Scientist: How does a nanobody grip a helical surface where charged side chains, which favor water, sit among aromatic and aliphatic ones, which favor burial? That is the problem posed by this ArnR1-like winged helix-turn-helix domain-containing protein from Nitrososphaeria.

The target sequence is: MDDFNFANKDVQYLADRLLNKLYIESKGDEWISIPIVPLYNKILEQTTEPPDDLLKKHVLQCLAGEGFIEIDHALEEIHITYEGKRYLNKVPSLS

The starting nanobody is: QVQLQESGGGLVQPGGSLRLSCAASGLTDSTYLIGWFRQAPGKEREFVAMIVWSLGITDYADSVKGRFTISRDNGKNTVYLQMDSLKPEDTAVYYCAAQEYEGGTDFTPENIDSWGQGTQVTVSS

Modelled complex:
């Protein structure tokens, strides 16, 4: 938990950015769910070679596996958890 | 340790163009943020542009958006800064900078692991 570490650091970079953006968009409210696609579009808007869908899905699976988000697969929405906010507080430049 | 060598600076008239290159060595399979800062006389180094080496995600300072383009060539381990529509205010020493990403760190001078030696860009009539 303390030093969240993906085997692939690109996954960690994207996970950190997605989690931080989710925190901002939800205003830290664990009960507010945010649609996945618009959220990714916002963090990738200046990218000329965006990550493929498999990498994007893997990032979500990793965040959910760490307990930082919960995924509503039917609505394709996510919300931040207490543990996700706790992780962001350990990384001052994101919070 | 990543090593960085800049080239491509020079003297150019307003409205002109230059392309800076930053050759990187020592890159591993980690995630690197590589980009450019600039420093005018009597001022602090300021962010110009950044690219995530493996992902191609870019970011720019507001003052250069639409005029500067950062890119990379994976085969040459080189980052480029294409600078168009140059203004006298762009005059500075341009530094290539690299940071190995560690959870949540921003691309700021305090977090940079490696700096190049700098290349002078002068925009003058």
């Amino acid at each position: 938990m303390d030093d969240f570490n993906f085997a692939n650091k690109d996954v960690q970079y994207l996970a950190d950015r997605l989690l931080n953006k989710l925190y901002i968009e939800s205003k830290g409210d664990e009960w507010i769910s945010i649609p996945i696609v618009p959220l990714y579009n916002k963090i990738l808007e200046q990218t000329t070679e965006p990550p493929d869908d498999l990498l994007k899905k893997h990032v979500l699976q990793c965040l959910a596996g760490e307990g930082f988000i919960e995924i509503d697969h039917a609505l394709e929405e996510i919300h931040i958890t207490y543990e996700g906010k706790r992780y962001l507080n350990k990384v001052p430049s994101l919070s | 340790q990543v090593q960085l060598q800049e080239s491509g600076g020079g003297l150019v008239q307003p409205g002109g163009s230059l392309r800076l290159s930053c050759a990187a060595s020592g890159l591993t399979d980690s995630t690197y943020l590589i980009g450019w800062f600039r420093q005018a006389p009597g001022k602090e180094r300021e962010f110009v542009a950044m690219i995530v080496w493996s992902l191609g995600i870019t970011d720019y300072a507001d003052s250069v958006k639409g005029r500067f383009t950062i890119s990379r060539d994976n085969g040459k381990n080189t980052v480029y800064l294409q600078m168009d529509s140059l203004k006298p205010e762009d005059t500075a020493v341009y530094y290539c900078a690299a940071q190995e990403y560690e959870g949540g760190t921003d691309f700021t001078p305090e977090n940079i692991d490696s700096w190049g030696q700098g290349t002078q860009v002068t925009v003058s009539s």

Colleague: All structures and outcomes here are computed from models of the complex, not measured. Numbering is sequential along each chain, rather than by an antibody scheme. All three of the binder's CDR loops start out touching the target, around its D10, Y13 and D16. Each mutant is compared with the working design, the best so far.

Scientist: What does Y101V do in CDR3?

Colleague: It is a far poorer predicted binder. The tyrosine lies against target Q12 and Y13 and hydrogen-bonds to target D16. Valine has neither ring nor hydroxyl, and no reliable pose emerges.

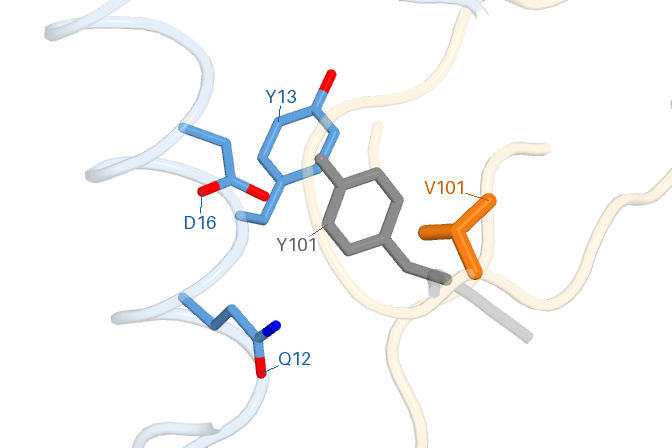
Y101V beside target Q12, Y13 and D16, with the old side chain gray, the new one orange and the target blue. Each close-up shows one of several predicted models, with close polar atoms joined by dashes; some don't hold up in repeat predictions, and the text doesn't count them.

Scientist: And V52M, in CDR2?

Colleague: The modelled interaction gets stronger, so this becomes the working design. Valine touches only target Y13, while the longer, flexible methionine also reaches D10. The pose shifts, adding hydrogen bonds from binder T58 to target R17 and binder Y60 to target Q46, though some contacts are lost.

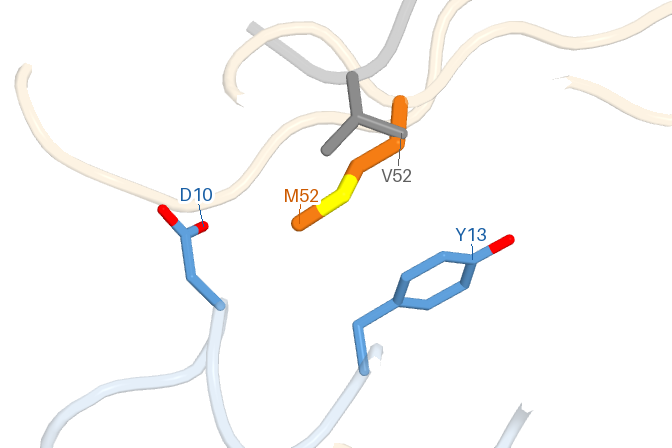
V52M with target D10 and Y13.

Scientist: What about D59F, also in CDR2?

Colleague: It is expected to reduce affinity sharply. Aspartate only grazes target R17, whereas phenylalanine meets Y13, R17 and T47. But the binder moves, and its T31 and S54 lose their hydrogen bonds to target D10, which may outweigh the new packing.

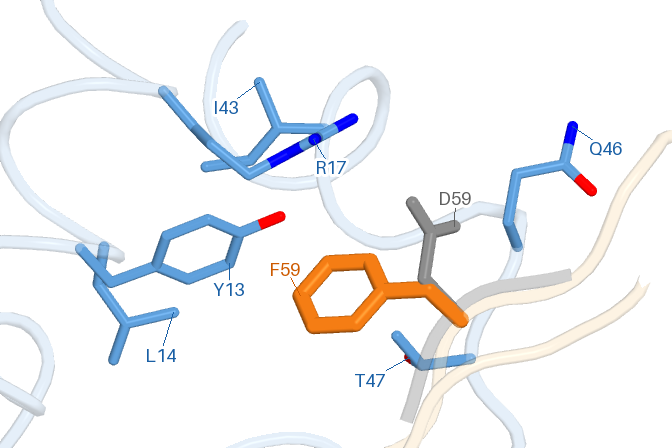
D59F near target Y13, R17 and T47, with the old binder laid onto the new pose.

Scientist: How does G103T fare in CDR3?

Colleague: The predicted effect is negative. Glycine just brushes target Q12 and D16; threonine contacts Q12 and hydrogen-bonds to N5. However, binder Y101 loses target Q12 and binder G104 loses its backbone bond to target D16, suggesting a disturbed loop.

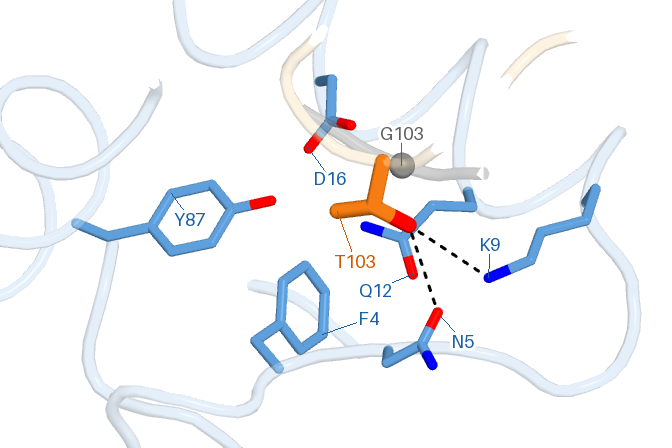
G103T with target N5, Q12 and D16.

Scientist: Suppose S54Q, L55I and Y101H come together?

Colleague: The modelled interaction gets much weaker, with no dependable pose. Binder S54's hydrogen bond to target D10 and Y101's to target D16 are both at stake, while binder L55 makes only glancing contact. No single edit can be blamed.

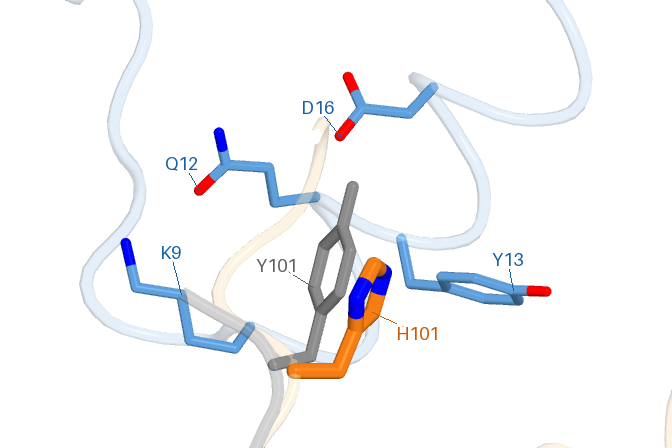
Y101H near target Q12, Y13 and D16, with the mutant laid onto the earlier pose.

Scientist: What happens with T31Q in CDR1?

Colleague: Predicted affinity falls steeply. Threonine rests against target K9 and D10 and hydrogen-bonds to D10, including its backbone. With the longer glutamine, the complex cannot be placed with confidence.

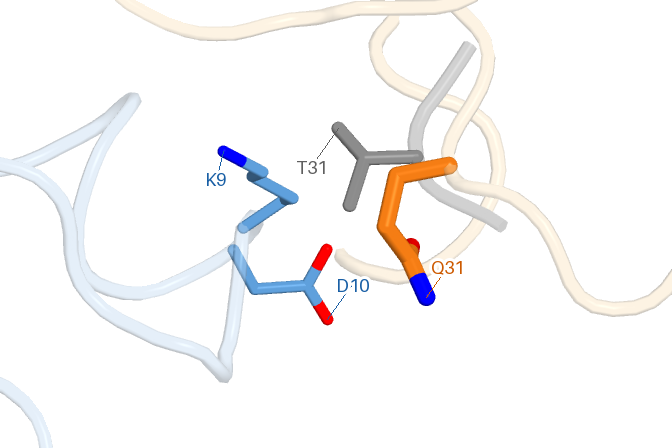
T31Q beside target K9 and D10.

Scientist: And the shorter amide, T31N?

Colleague: This mutant is a much poorer predicted binder too. Asparagine keeps only target K9, losing the bonds to D10, and the binder's links to target R17 and Q46 go as well. Polarity alone apparently cannot replace threonine's geometry.

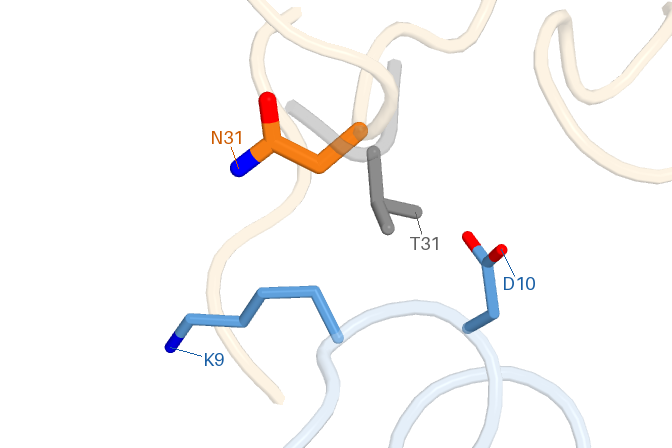
T31N beside target K9 and D10.

Scientist: What about an aromatic there, T31F?

Colleague: The predicted effect is strongly negative, and the pose is uncertain. Phenylalanine is bulky and has no hydroxyl to offer target D10.

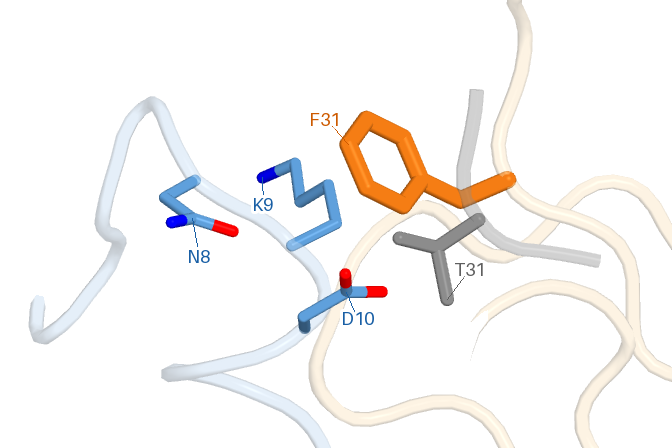
T31F with target N8, K9 and D10.

Scientist: How does Y101R compare?

Colleague: It is expected to reduce affinity greatly, and no convincing pose forms. Arginine could in principle pair with target D16, but probably cannot reproduce the ring's fit against target Q12 and Y13.

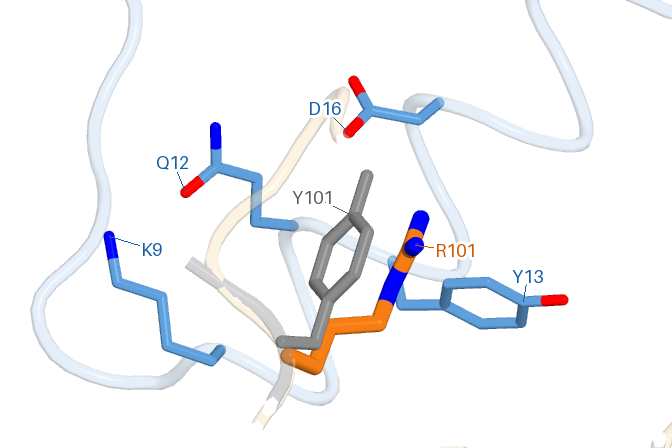
Y101R near target Q12, Y13 and D16, with the mutant laid onto the earlier pose.

Scientist: What does I57N do in CDR2?

Colleague: The modelled interaction weakens markedly, leaving no trustworthy pose. Isoleucine nestles against target Y13 and L44, a greasy patch where an amide would likely give up water with little in return.

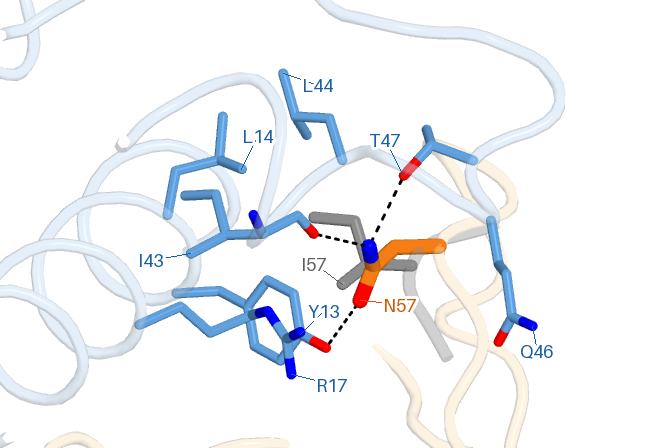
I57N with target Y13, L14 and L44.

Scientist: And T58M with Y101N and G103W?

Colleague: Together they make a far poorer predicted binder, without a settled pose. Binder T58 bonds to target R17 through its backbone, which methionine could retain. Losing the tyrosine ring and replacing glycine with tryptophan are likelier causes, though neither is isolated.

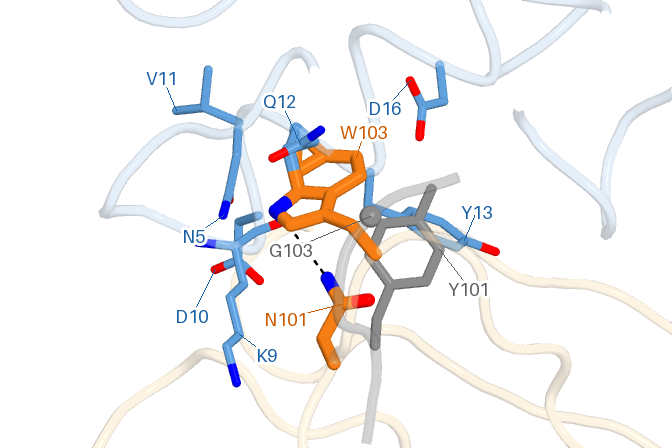
G103W and Y101N with target Q12, Y13 and D16.

Scientist: What about S54Y in CDR2?

Colleague: The predicted effect is heavily negative, with no clear pose. Serine hydrogen-bonds to target D10; tyrosine also has a hydroxyl, but presumably holds it too far out.

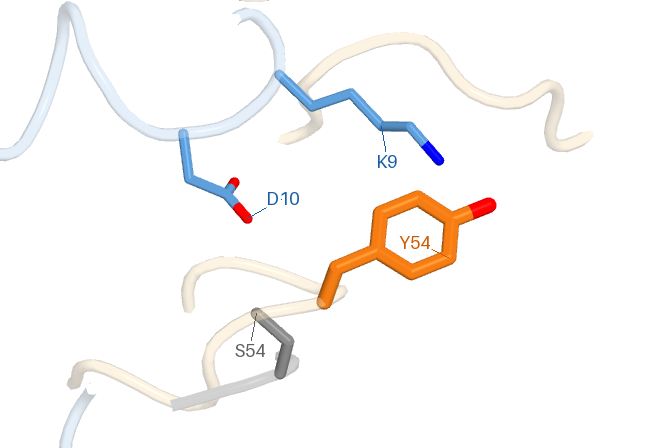
S54Y beside target K9 and D10.

Scientist: How about just a methyl group, G103A?

Colleague: It is expected to reduce affinity. Alanine turns glycine's light touch into packing with target Q12, so the contacts do not explain the decline. Since threonine also fares worse, the loop may need glycine's backbone freedom.

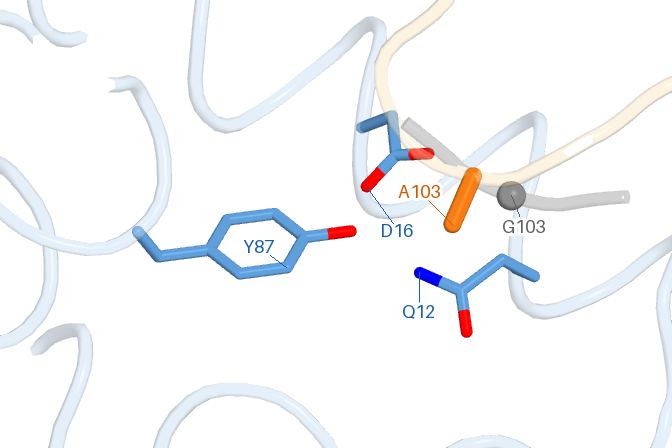
G103A with target Q12, D16 and Y87.

Scientist: Take L55Q, Y101R and G104N together.

Colleague: The modelled interaction gets far weaker, and no credible pose remains. Binder L55 only skims the target, and G104 bonds to target D16 through its backbone. Y101R is very damaging alone, so this says little about the other two.

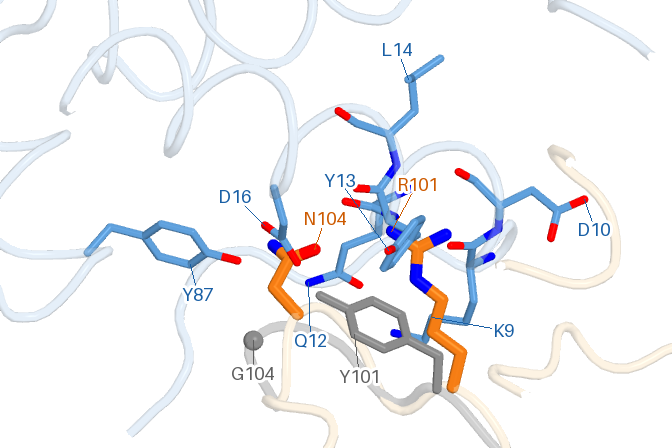
Y101R and G104N near target Q12, Y13 and D16, with the mutant laid onto the earlier pose.

Scientist: What of M52V, I57V and Q99L?

Colleague: That mutant is a poorer predicted binder. Binder V52 keeps target Y13 but loses D10, while binder V57 trades target Y13 for T47 and P51, keeping L44. Position 99 makes no lasting contact either way. The pose shifts and the bonds gained with V52M vanish, consistent with undoing that edit.

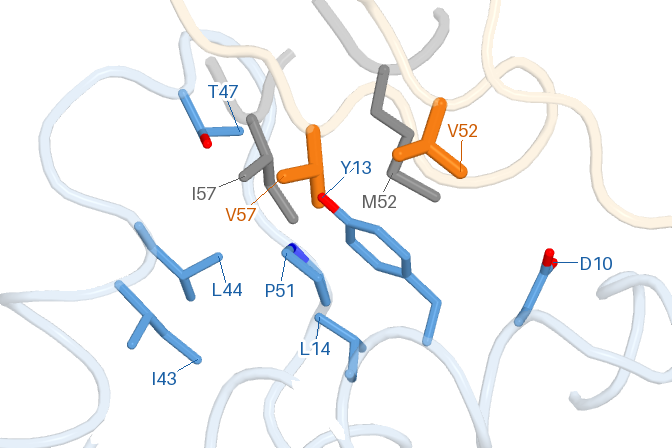
I57V and M52V with target D10, Y13, L44 and P51.

Scientist: And T58D in CDR2?

Colleague: The predicted effect is negative. Aspartate preserves the backbone bond to target R17 and adds contact with Q46, so the contacts offer no clear reason.

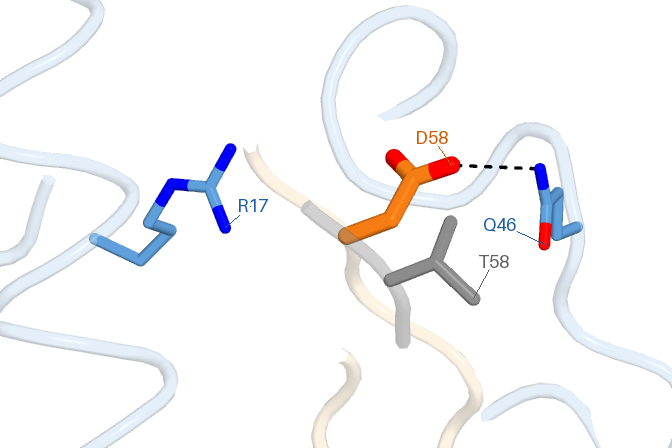
T58D with target R17 and Q46.

Scientist: What happens when T31Q, D59F and G104L are combined?

Colleague: The combination is expected to enhance affinity and becomes the working design, although T31Q and D59F are each strongly unfavorable alone. Binder L104 keeps the backbone bond to target D16 and adds packing with D16, Y87 and L88. In a shifted pose, binder F59 meets target Y13, Q46 and T47, while binder Q31 touches target K9 and D10 without threonine's hydrogen bonds. The leucine may supply a hydrophobic anchor, but it is never tested alone.

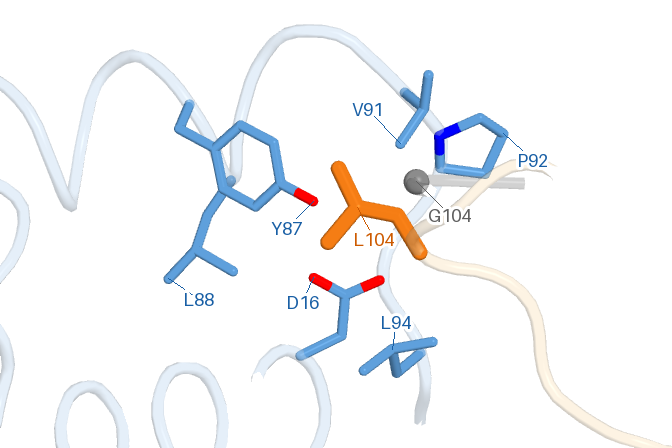
G104L with target D16, Y87 and L88.

Scientist: How does Y101I fare in that setting?

Colleague: It is a much poorer predicted binder, with no well-defined pose. Tyrosine still touches target Q12 and Y13 and bonds to D16, and an aliphatic side chain again seems unable to stand in for it.

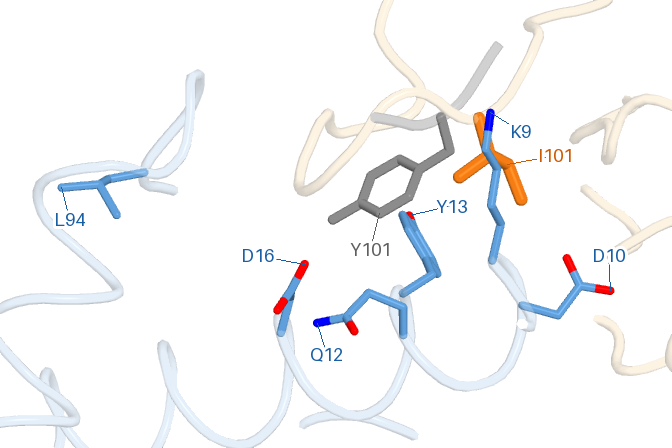
Y101I with target Q12, Y13 and D16.

Scientist: And T58A?

Colleague: The modelled interaction gets stronger, and the edit is kept. Threonine now only grazes target Q46, T47 and T48, and alanine grazes the first two, so these contacts leave the gain unexplained.

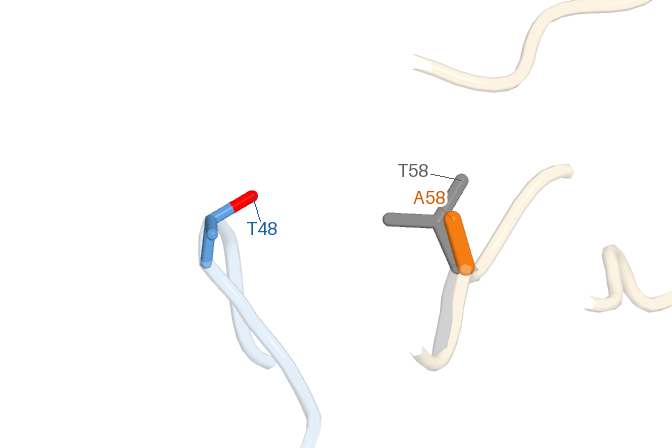
T58A beside target T48.

Scientist: Which design is best overall?

Colleague: That last mutant, carrying T31Q, V52M, T58A, D59F and G104L. It is a far better predicted binder than the start, with a confidently modelled interface.

Its sequence is: QVQLQESGGGLVQPGGSLRLSCAASGLTDSQYLIGWFRQAPGKEREFVAMIMWSLGIAFYADSVKGRFTISRDNGKNTVYLQMDSLKPEDTAVYYCAAQEYEGLTDFTPENIDSWGQGTQVTVSS

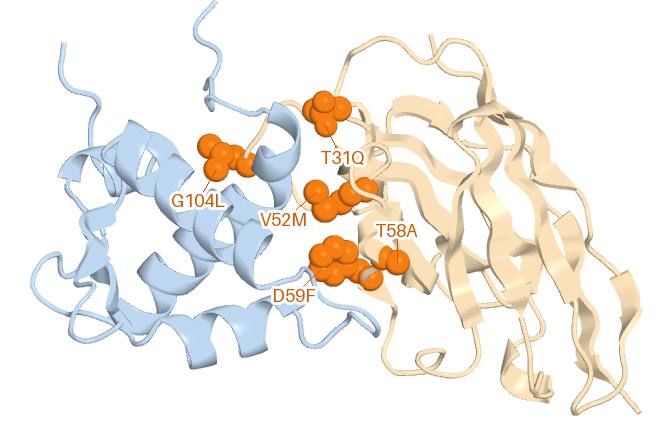
The final complex, with the target pale blue, the binder pale orange and side chains that differ from the start as orange spheres.

Scientist: So what does this target want from a binder?

Colleague: The predictions favor nonpolar cover around target Y13, supplied by binder L33, M50, M52, F59 and Y101, with hydrogen bonds to the acids on either side. Target D16 takes the tyrosine at 101 and the backbone at 104, whose leucine reaches target Y87 and L88. Target D10 takes a small hydroxyl at 54 and a donor at 31: threonine originally, glutamine in the final model. Binder Y60 and K65 add framework hydrogen bonds to the target's loop from E45 to T47.

They also favor glycine at 103, a hydrophobic residue at 57 and alanine at 58. Avoid replacing Y101, putting bulk at 54 or aspartate at 58, and introducing Q31 or F59 alone, since those two are favored only together with L104.